# Side chains at the interface of a DUF3168 minibinder

The target is a DUF3168 domain-containing protein: MAVEDDIRRVAAPFVDDRVFPDEAPADTPLPYVTYQQIGGRPFTFLDGLPDKRNGRFQFNLWAETRDEASGLMRALADALELDAVLQATPLGELAGRSEPITKLRGAQQDFSIWFAR

The starting minibinder is: GAEEFIAQLSEGVQQFVALLREDPQQRQEALEFLEQPPSDSRRYREDEALIEQFLRYLGVSAETYQRDREILRRALAAM

Predicted structure:
């Protein structure tokens, strides 16, 4: 709950407030970004802090062009990393995505985020 | 034994060892990572970033962790 508010606060400026958990509503205008917490953590000791939880969050940003999606995702990644609350750490590299049928162009980036228990 | 290696570690890394001593699974996970030679693979870099983040919350800089890394590996292996 609280982490979702912080994610929306940081991401909203880049996508005109179109920030959604999991999936965007049908016919959402571009650009927009979705995020979801995913599994697959390599170490169980990451859960060992008394006041914090760690989560891996996958962000997908969709735009009209590949350059726009990548540029917005890089800007978002910088903002997530520099945010005093989220202090996100990118995991892996930014990956391009495309949807052949819808012609959407996307950028995907995962982050490690620590948030309050 | 392990205690001689632990004594050489920075205070924050000793705190990490104390946490791992209480949970053999967590200790083994950390040891298996430390047994890997450092590499440029994406998986290695991601795993190391997670360890560095965790240690940062224990007050350990990435520089301190890297300095202590081999001694930490030996301490965990000696347990």

Every structure and binding effect described here is computed, not measured.

## Along helix 4

What happens when the binder takes Arg42Asn + Phe54Trp, both in helix 4? The pair is disfavored by the calculation. Originally, binder Arg42 forms a salt bridge with target Glu93, and binder Phe54 nestles among target Phe45, Leu46, Leu49 and Trp114. The variant cannot be placed reliably, and neither mutation can be blamed alone.

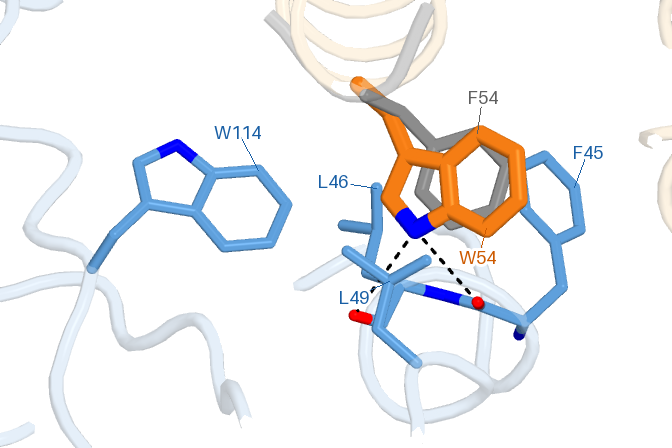
Phe54Trp beside target Phe45, Leu46, Leu49 and Trp114, with the old side chain gray, the new one orange and target residues blue. Throughout, dashed lines are the polar contacts of just the one model drawn; some don't hold up in repeat predictions, and the text doesn't count them.

How about Ile51Tyr + Phe54Tyr? This variant is expected to be a far weaker binder than the start, which remains the running best. Binder Ile51 normally rests against target Phe43, next to the patch holding binder Phe54. The new arrangement is uncertain, but extra bulk and hydroxyl groups may suit this oily surface poorly.

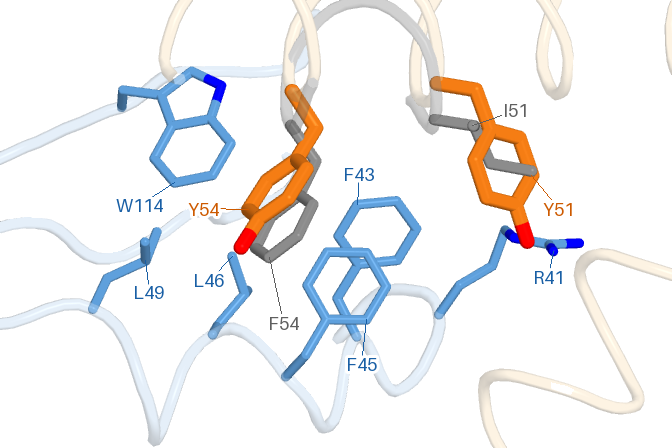
Ile51Tyr + Phe54Tyr, with target Phe43, Phe45, Leu46, Leu49 and Trp114.

Does Arg45Ala make a difference? The calculation is essentially indifferent, and the mutation is not kept. Binder Arg45 only grazes target Glu93, and alanine makes no lasting contact, so there seems little to lose. New contacts elsewhere, with target Ser112 and the backbone of Gln87, bring no net advantage.

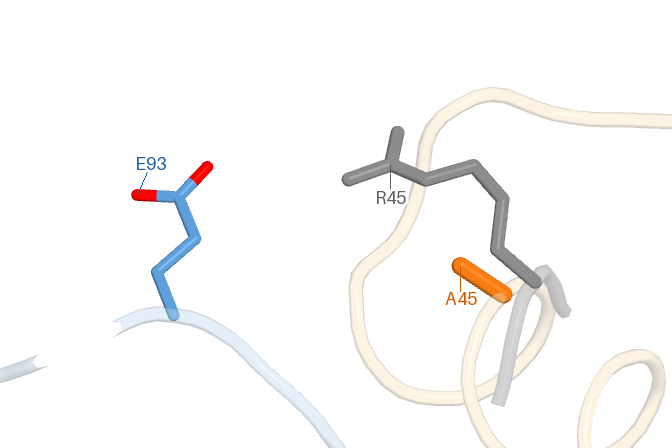
Arg45Ala near target Glu93.

What about its neighbor, with Glu46Ile? By the model, binding becomes much less likely. Binder Glu46 forms a salt bridge with target Arg56, lies against target Leu91 and Gly92, and hydrogen-bonds to that glycine's backbone. Isoleucine can supply neither the charge nor the hydrogen bond, which may be why no dependable complex emerges.

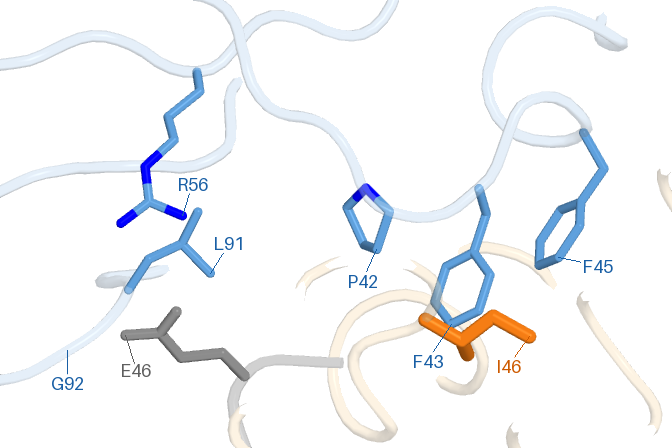
Glu46Ile laid onto the earlier design's pose, near target Arg56, Leu91 and Gly92.

How does Phe54Ile fare? It is strongly disfavored, leaving the binder's placement unresolved. Isoleucine is hydrophobic too, but it is shorter and branches close to the backbone. It probably cannot fill the space between target Phe45, Leu46, Leu49 and Trp114 as the flat phenyl ring does.

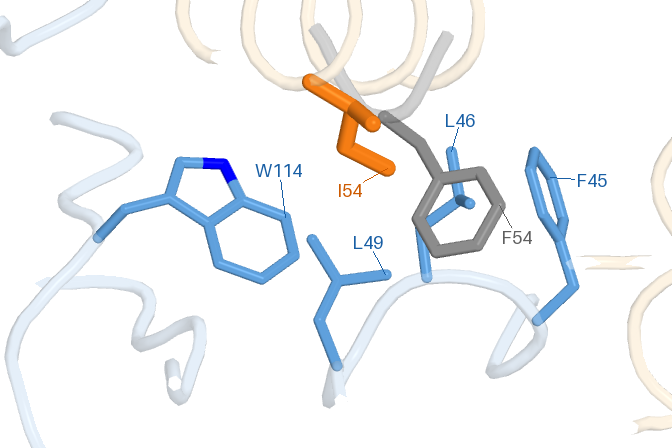
Phe54Ile among target Phe45, Leu46, Leu49 and Trp114.

And Phe54Pro, at the same site? A far weaker binder is expected, again without a trustworthy docked structure. Proline gives up the ring's reach into the hydrophobic patch. It also lacks the backbone hydrogen used in helical hydrogen bonding, so it may distort helix 4.

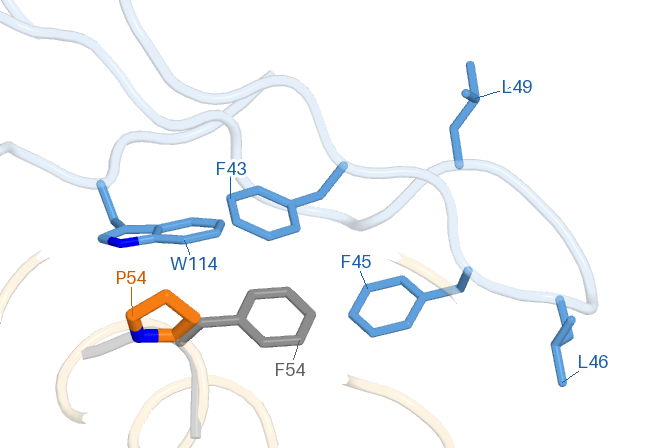
Phe54Pro, with target Phe43, Phe45, Leu46, Leu49 and Trp114.

## Facing target Thr44 and Trp114

Over in helix 3, what does Glu29Phe do? The calculation strongly disfavors it, so the start is still the running best. Binder Glu29 touches target Phe43 and hydrogen-bonds to both the side chain and backbone of target Thr44. The variant's position is unclear, but a phenyl ring cannot replace those bonds, and its bulk may add to the cost.

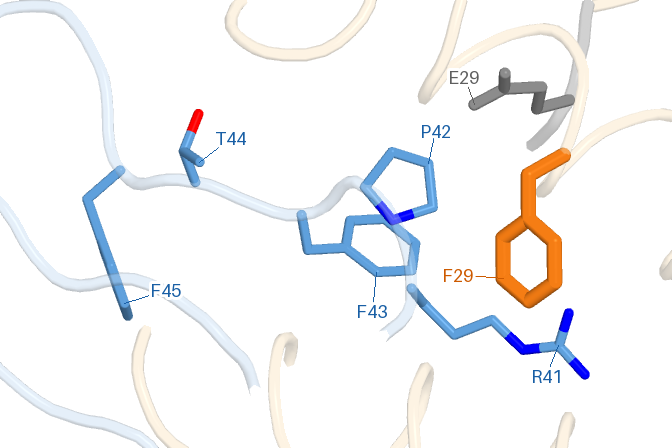
Glu29Phe beside the target stretch from Arg41 to Phe45.

What follows from Tyr57Met, back in helix 4? The design is expected to be a much stronger binder and becomes the running best. Methionine keeps tyrosine's contacts with target Leu49 and Trp114 and also reaches target Lys52. Meanwhile, binder Leu50 picks up target Phe43, and binder Gln53 settles against target Ser112. A flexible, nonpolar side chain plausibly lets the helix seat more closely than a rigid ring does.

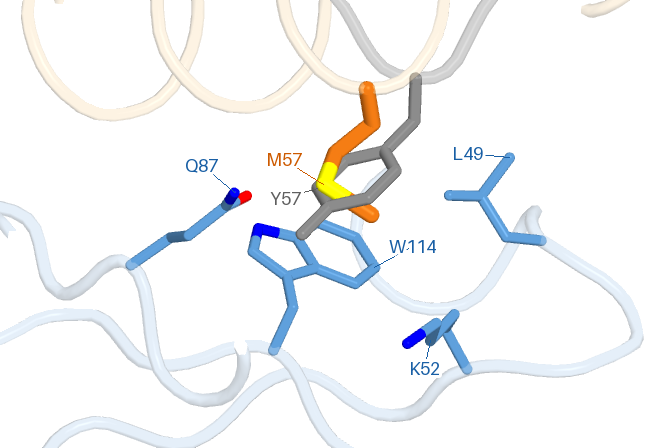
Tyr57Met, with target Leu49, Lys52, Gln87 and Trp114.

With Met57 in place, what is the effect of Gln26Gly in helix 3? It is favored by the calculation and joins the running best. Glutamine leans on target Thr44 and Phe45, whereas glycine hydrogen-bonds to Thr44 through its backbone. Binder Asp23 gains hydrogen bonds to target Thr44 and the Phe45 backbone, and binder Gln25 takes over from Glu29 in resting against that threonine. Removing a side chain appears to let this segment draw nearer.

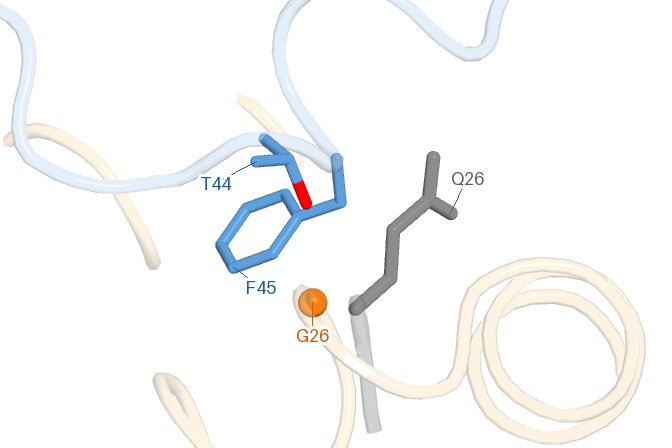
Gln26Gly next to target Thr44 and Phe45.

## Charged side chains of helices 3 and 4

How does the binder respond to Arg56Pro in helix 4? It is less likely to bind than the running best, by the model. Binder Arg56 hydrogen-bonds to target Thr89, while proline finds no consistent partner. Although some contacts appear elsewhere, binder Glu46 loses its salt bridge to the target's own Arg56, and binder Leu50 parts from target Leu46. Proline may be shifting the helix.

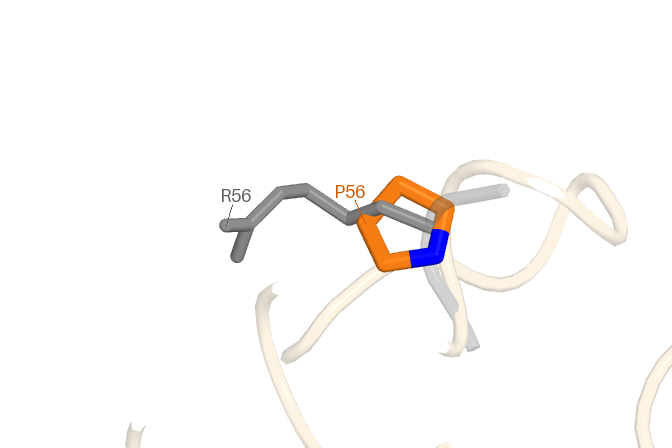
Arg56Pro, with the old binder laid onto the new pose and no target residue close enough to draw.

What if the mutation is Glu46Trp? The calculation disfavors it heavily and yields no reliable binding geometry. Like isoleucine, tryptophan cannot pair its way into a salt bridge with target Arg56. Such different shapes giving the same outcome suggests that the missing carboxylate is what matters.

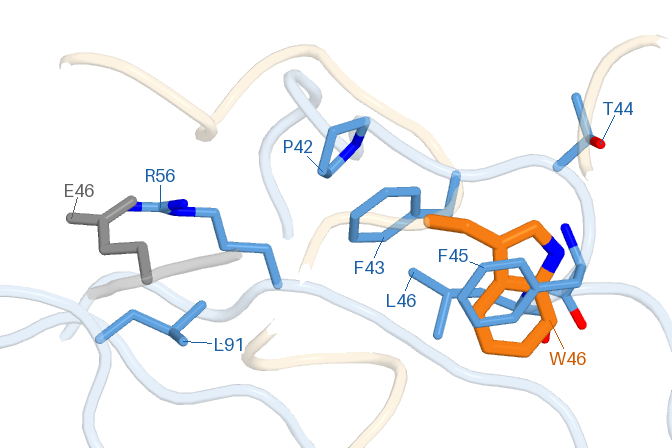
Glu46Trp laid onto the earlier design's pose, with target Pro42 to Leu46, Arg56 and Leu91.

Where does Glu29Leu leave the design? It is expected to be a much weaker binder. Leucine still touches target Phe43, but the hydrogen bonds to target Thr44 vanish, as does the one from binder Asp23 to the target Phe45 backbone. Together with Glu29Phe, this round implies that hydrophobic contact is no substitute for polar bonding here.

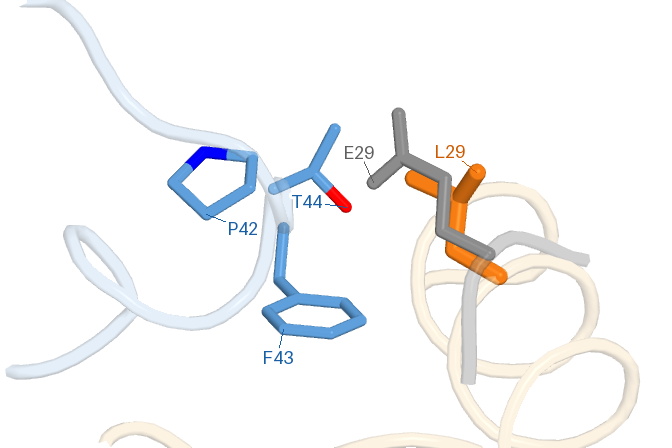
Glu29Leu beside target Pro42, Phe43 and Thr44.

What comes of Arg56Phe in the binder? The model makes binding far less likely. The hydrogen bond to target Thr89 is gone, and the ring merely brushes target Gln87. Binder Gln53 also loses its snug fit against target Thr89 and Ser112. As with proline, removing a hydrogen-bond donor seems to come with a disturbance to other contacts.

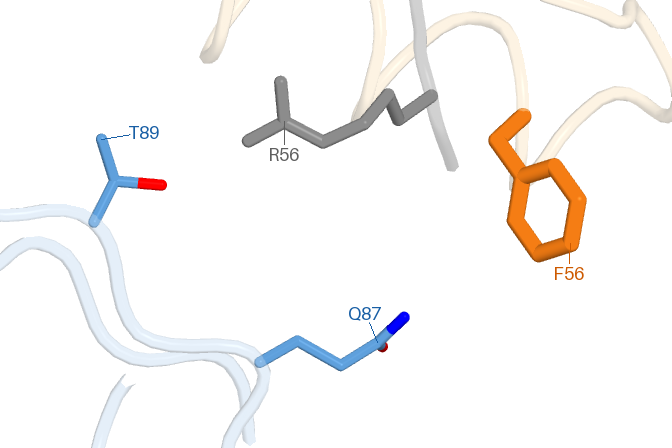
Arg56Phe near target Gln87 and Thr89.

How is Asp47Ile, also in helix 4, received? It is strongly disfavored by the calculation. Either side chain touches target Phe43, so the cost may lie farther away. Binder Asp23 and Gly26 lose their hydrogen bonds to target Phe45 and Thr44, respectively, while new contacts form with target Gln87 and Leu49. That pattern hints at a binder tilting out of position.

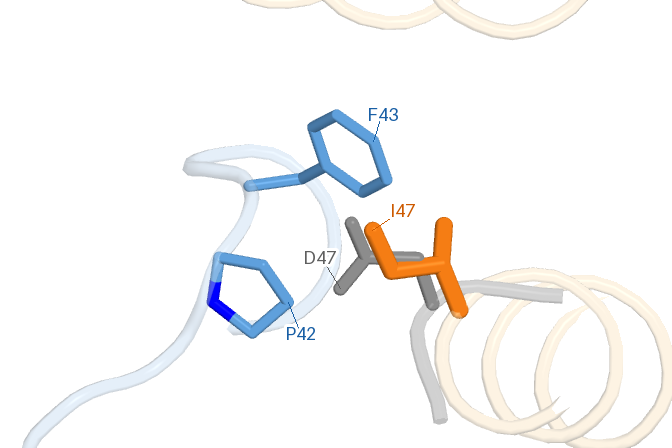
Asp47Ile, with target Pro42 and Phe43.

## The surface around target Leu91

What does Leu50His bring to helix 4? A far weaker binder is expected. Histidine meets the same target residues as leucine, namely Pro42, Phe43, Leu46 and Leu91, so the contacts do not explain the result. One possibility is the cost of burying its polar ring nitrogens among nonpolar neighbors.

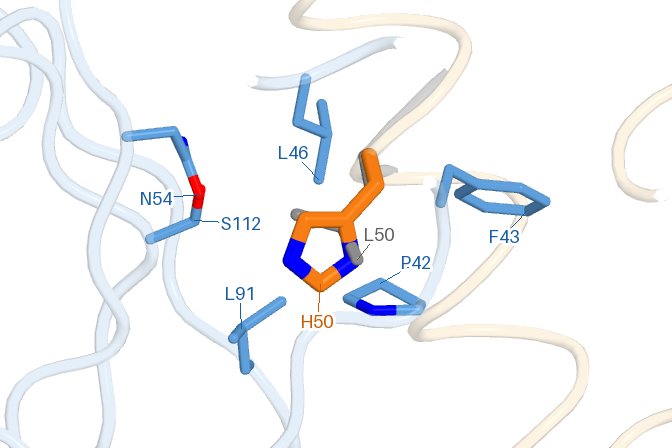
Leu50His among target Pro42, Phe43, Leu46, Asn54, Leu91 and Ser112.

Does Ala49Asp, one position earlier, matter? Yes, it makes binding much less likely by the model, which no longer settles on a convincing complex. Binder Ala49 only skims target Thr89 and Leu91. Even so, a larger, charged side chain may have too little room or too little access to water there.

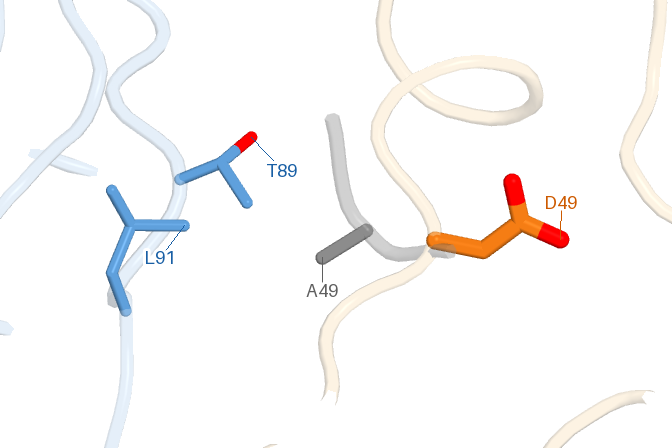
Ala49Asp laid onto the earlier design's pose, beside target Thr89 and Leu91.

What happens with Arg45Lys + Leu50Tyr? The pair is favored by the calculation and enters the running best. Binder Tyr50 retains all of leucine's partners and extends to target Arg41 and Ser112. Binder Lys45 drops the salt bridge that Arg45 makes with target Glu93 in the preceding design, and binder Glu46 loses its hydrogen bond to target Gly92. Tyrosine, unlike histidine, offers an all-carbon ring with a polar tip, which may suit this site, but no round separates the two mutations.

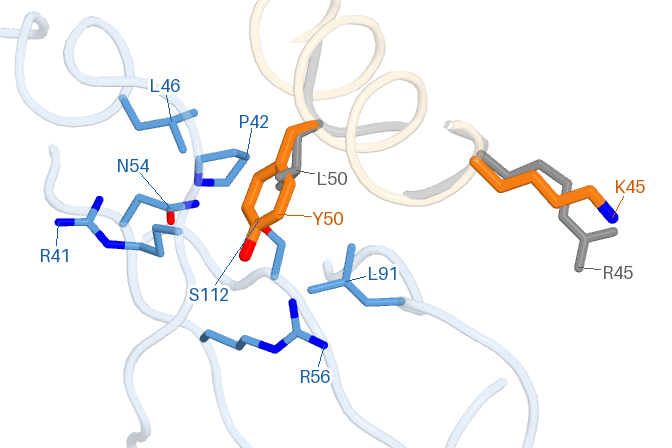
Arg45Lys + Leu50Tyr, with target Arg41, Pro42, Leu46, Leu91 and Ser112.

## The interface as a whole

The best design overall carries Gln26Gly + Arg45Lys + Leu50Tyr + Tyr57Met and is expected to be a far stronger binder than the start, with a confidently predicted interface.

Its sequence is: GAEEFIAQLSEGVQQFVALLREDPQGRQEALEFLEQPPSDSRRYKEDEAYIEQFLRMLGVSAETYQRDREILRRALAAM

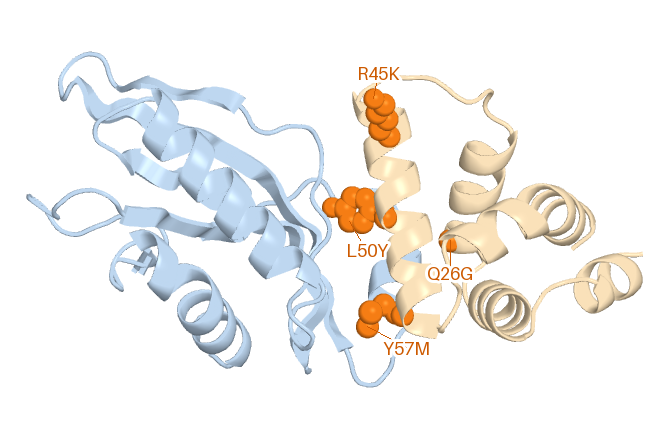
The final complex, with the target pale blue, the binder pale orange and side chains that differ from the start as orange spheres.

The predictions favor a closely fitted hydrophobic center. Binder Phe54 sits among target Phe45, Leu46, Leu49 and Trp114, and every variant that replaces it is disfavored. Nearby, flexible methionine is preferred to tyrosine at binder position 57. Position 50 suits leucine or, at least alongside Lys45, tyrosine. Binder Phe16 and Leu20 also cover target Phe45, and binder Phe33 and Ile51 cover target Phe43, though none is tested alone.

Around that center, the predictions favor specific polar partners: binder Glu29 for target Thr44, binder Glu46 for target Arg56, and binder Arg56 for target Thr89. Binder Gln53, never mutated, hydrogen-bonds to target Thr89, Ser112 and Trp114. Small residues are preferred at binder positions 26 and 49, and aspartate over isoleucine at 47. By the model, the things to avoid in the binder are hydrophobic replacements for those polar partners, proline in helix 4, histidine at 50 and aspartate at 49.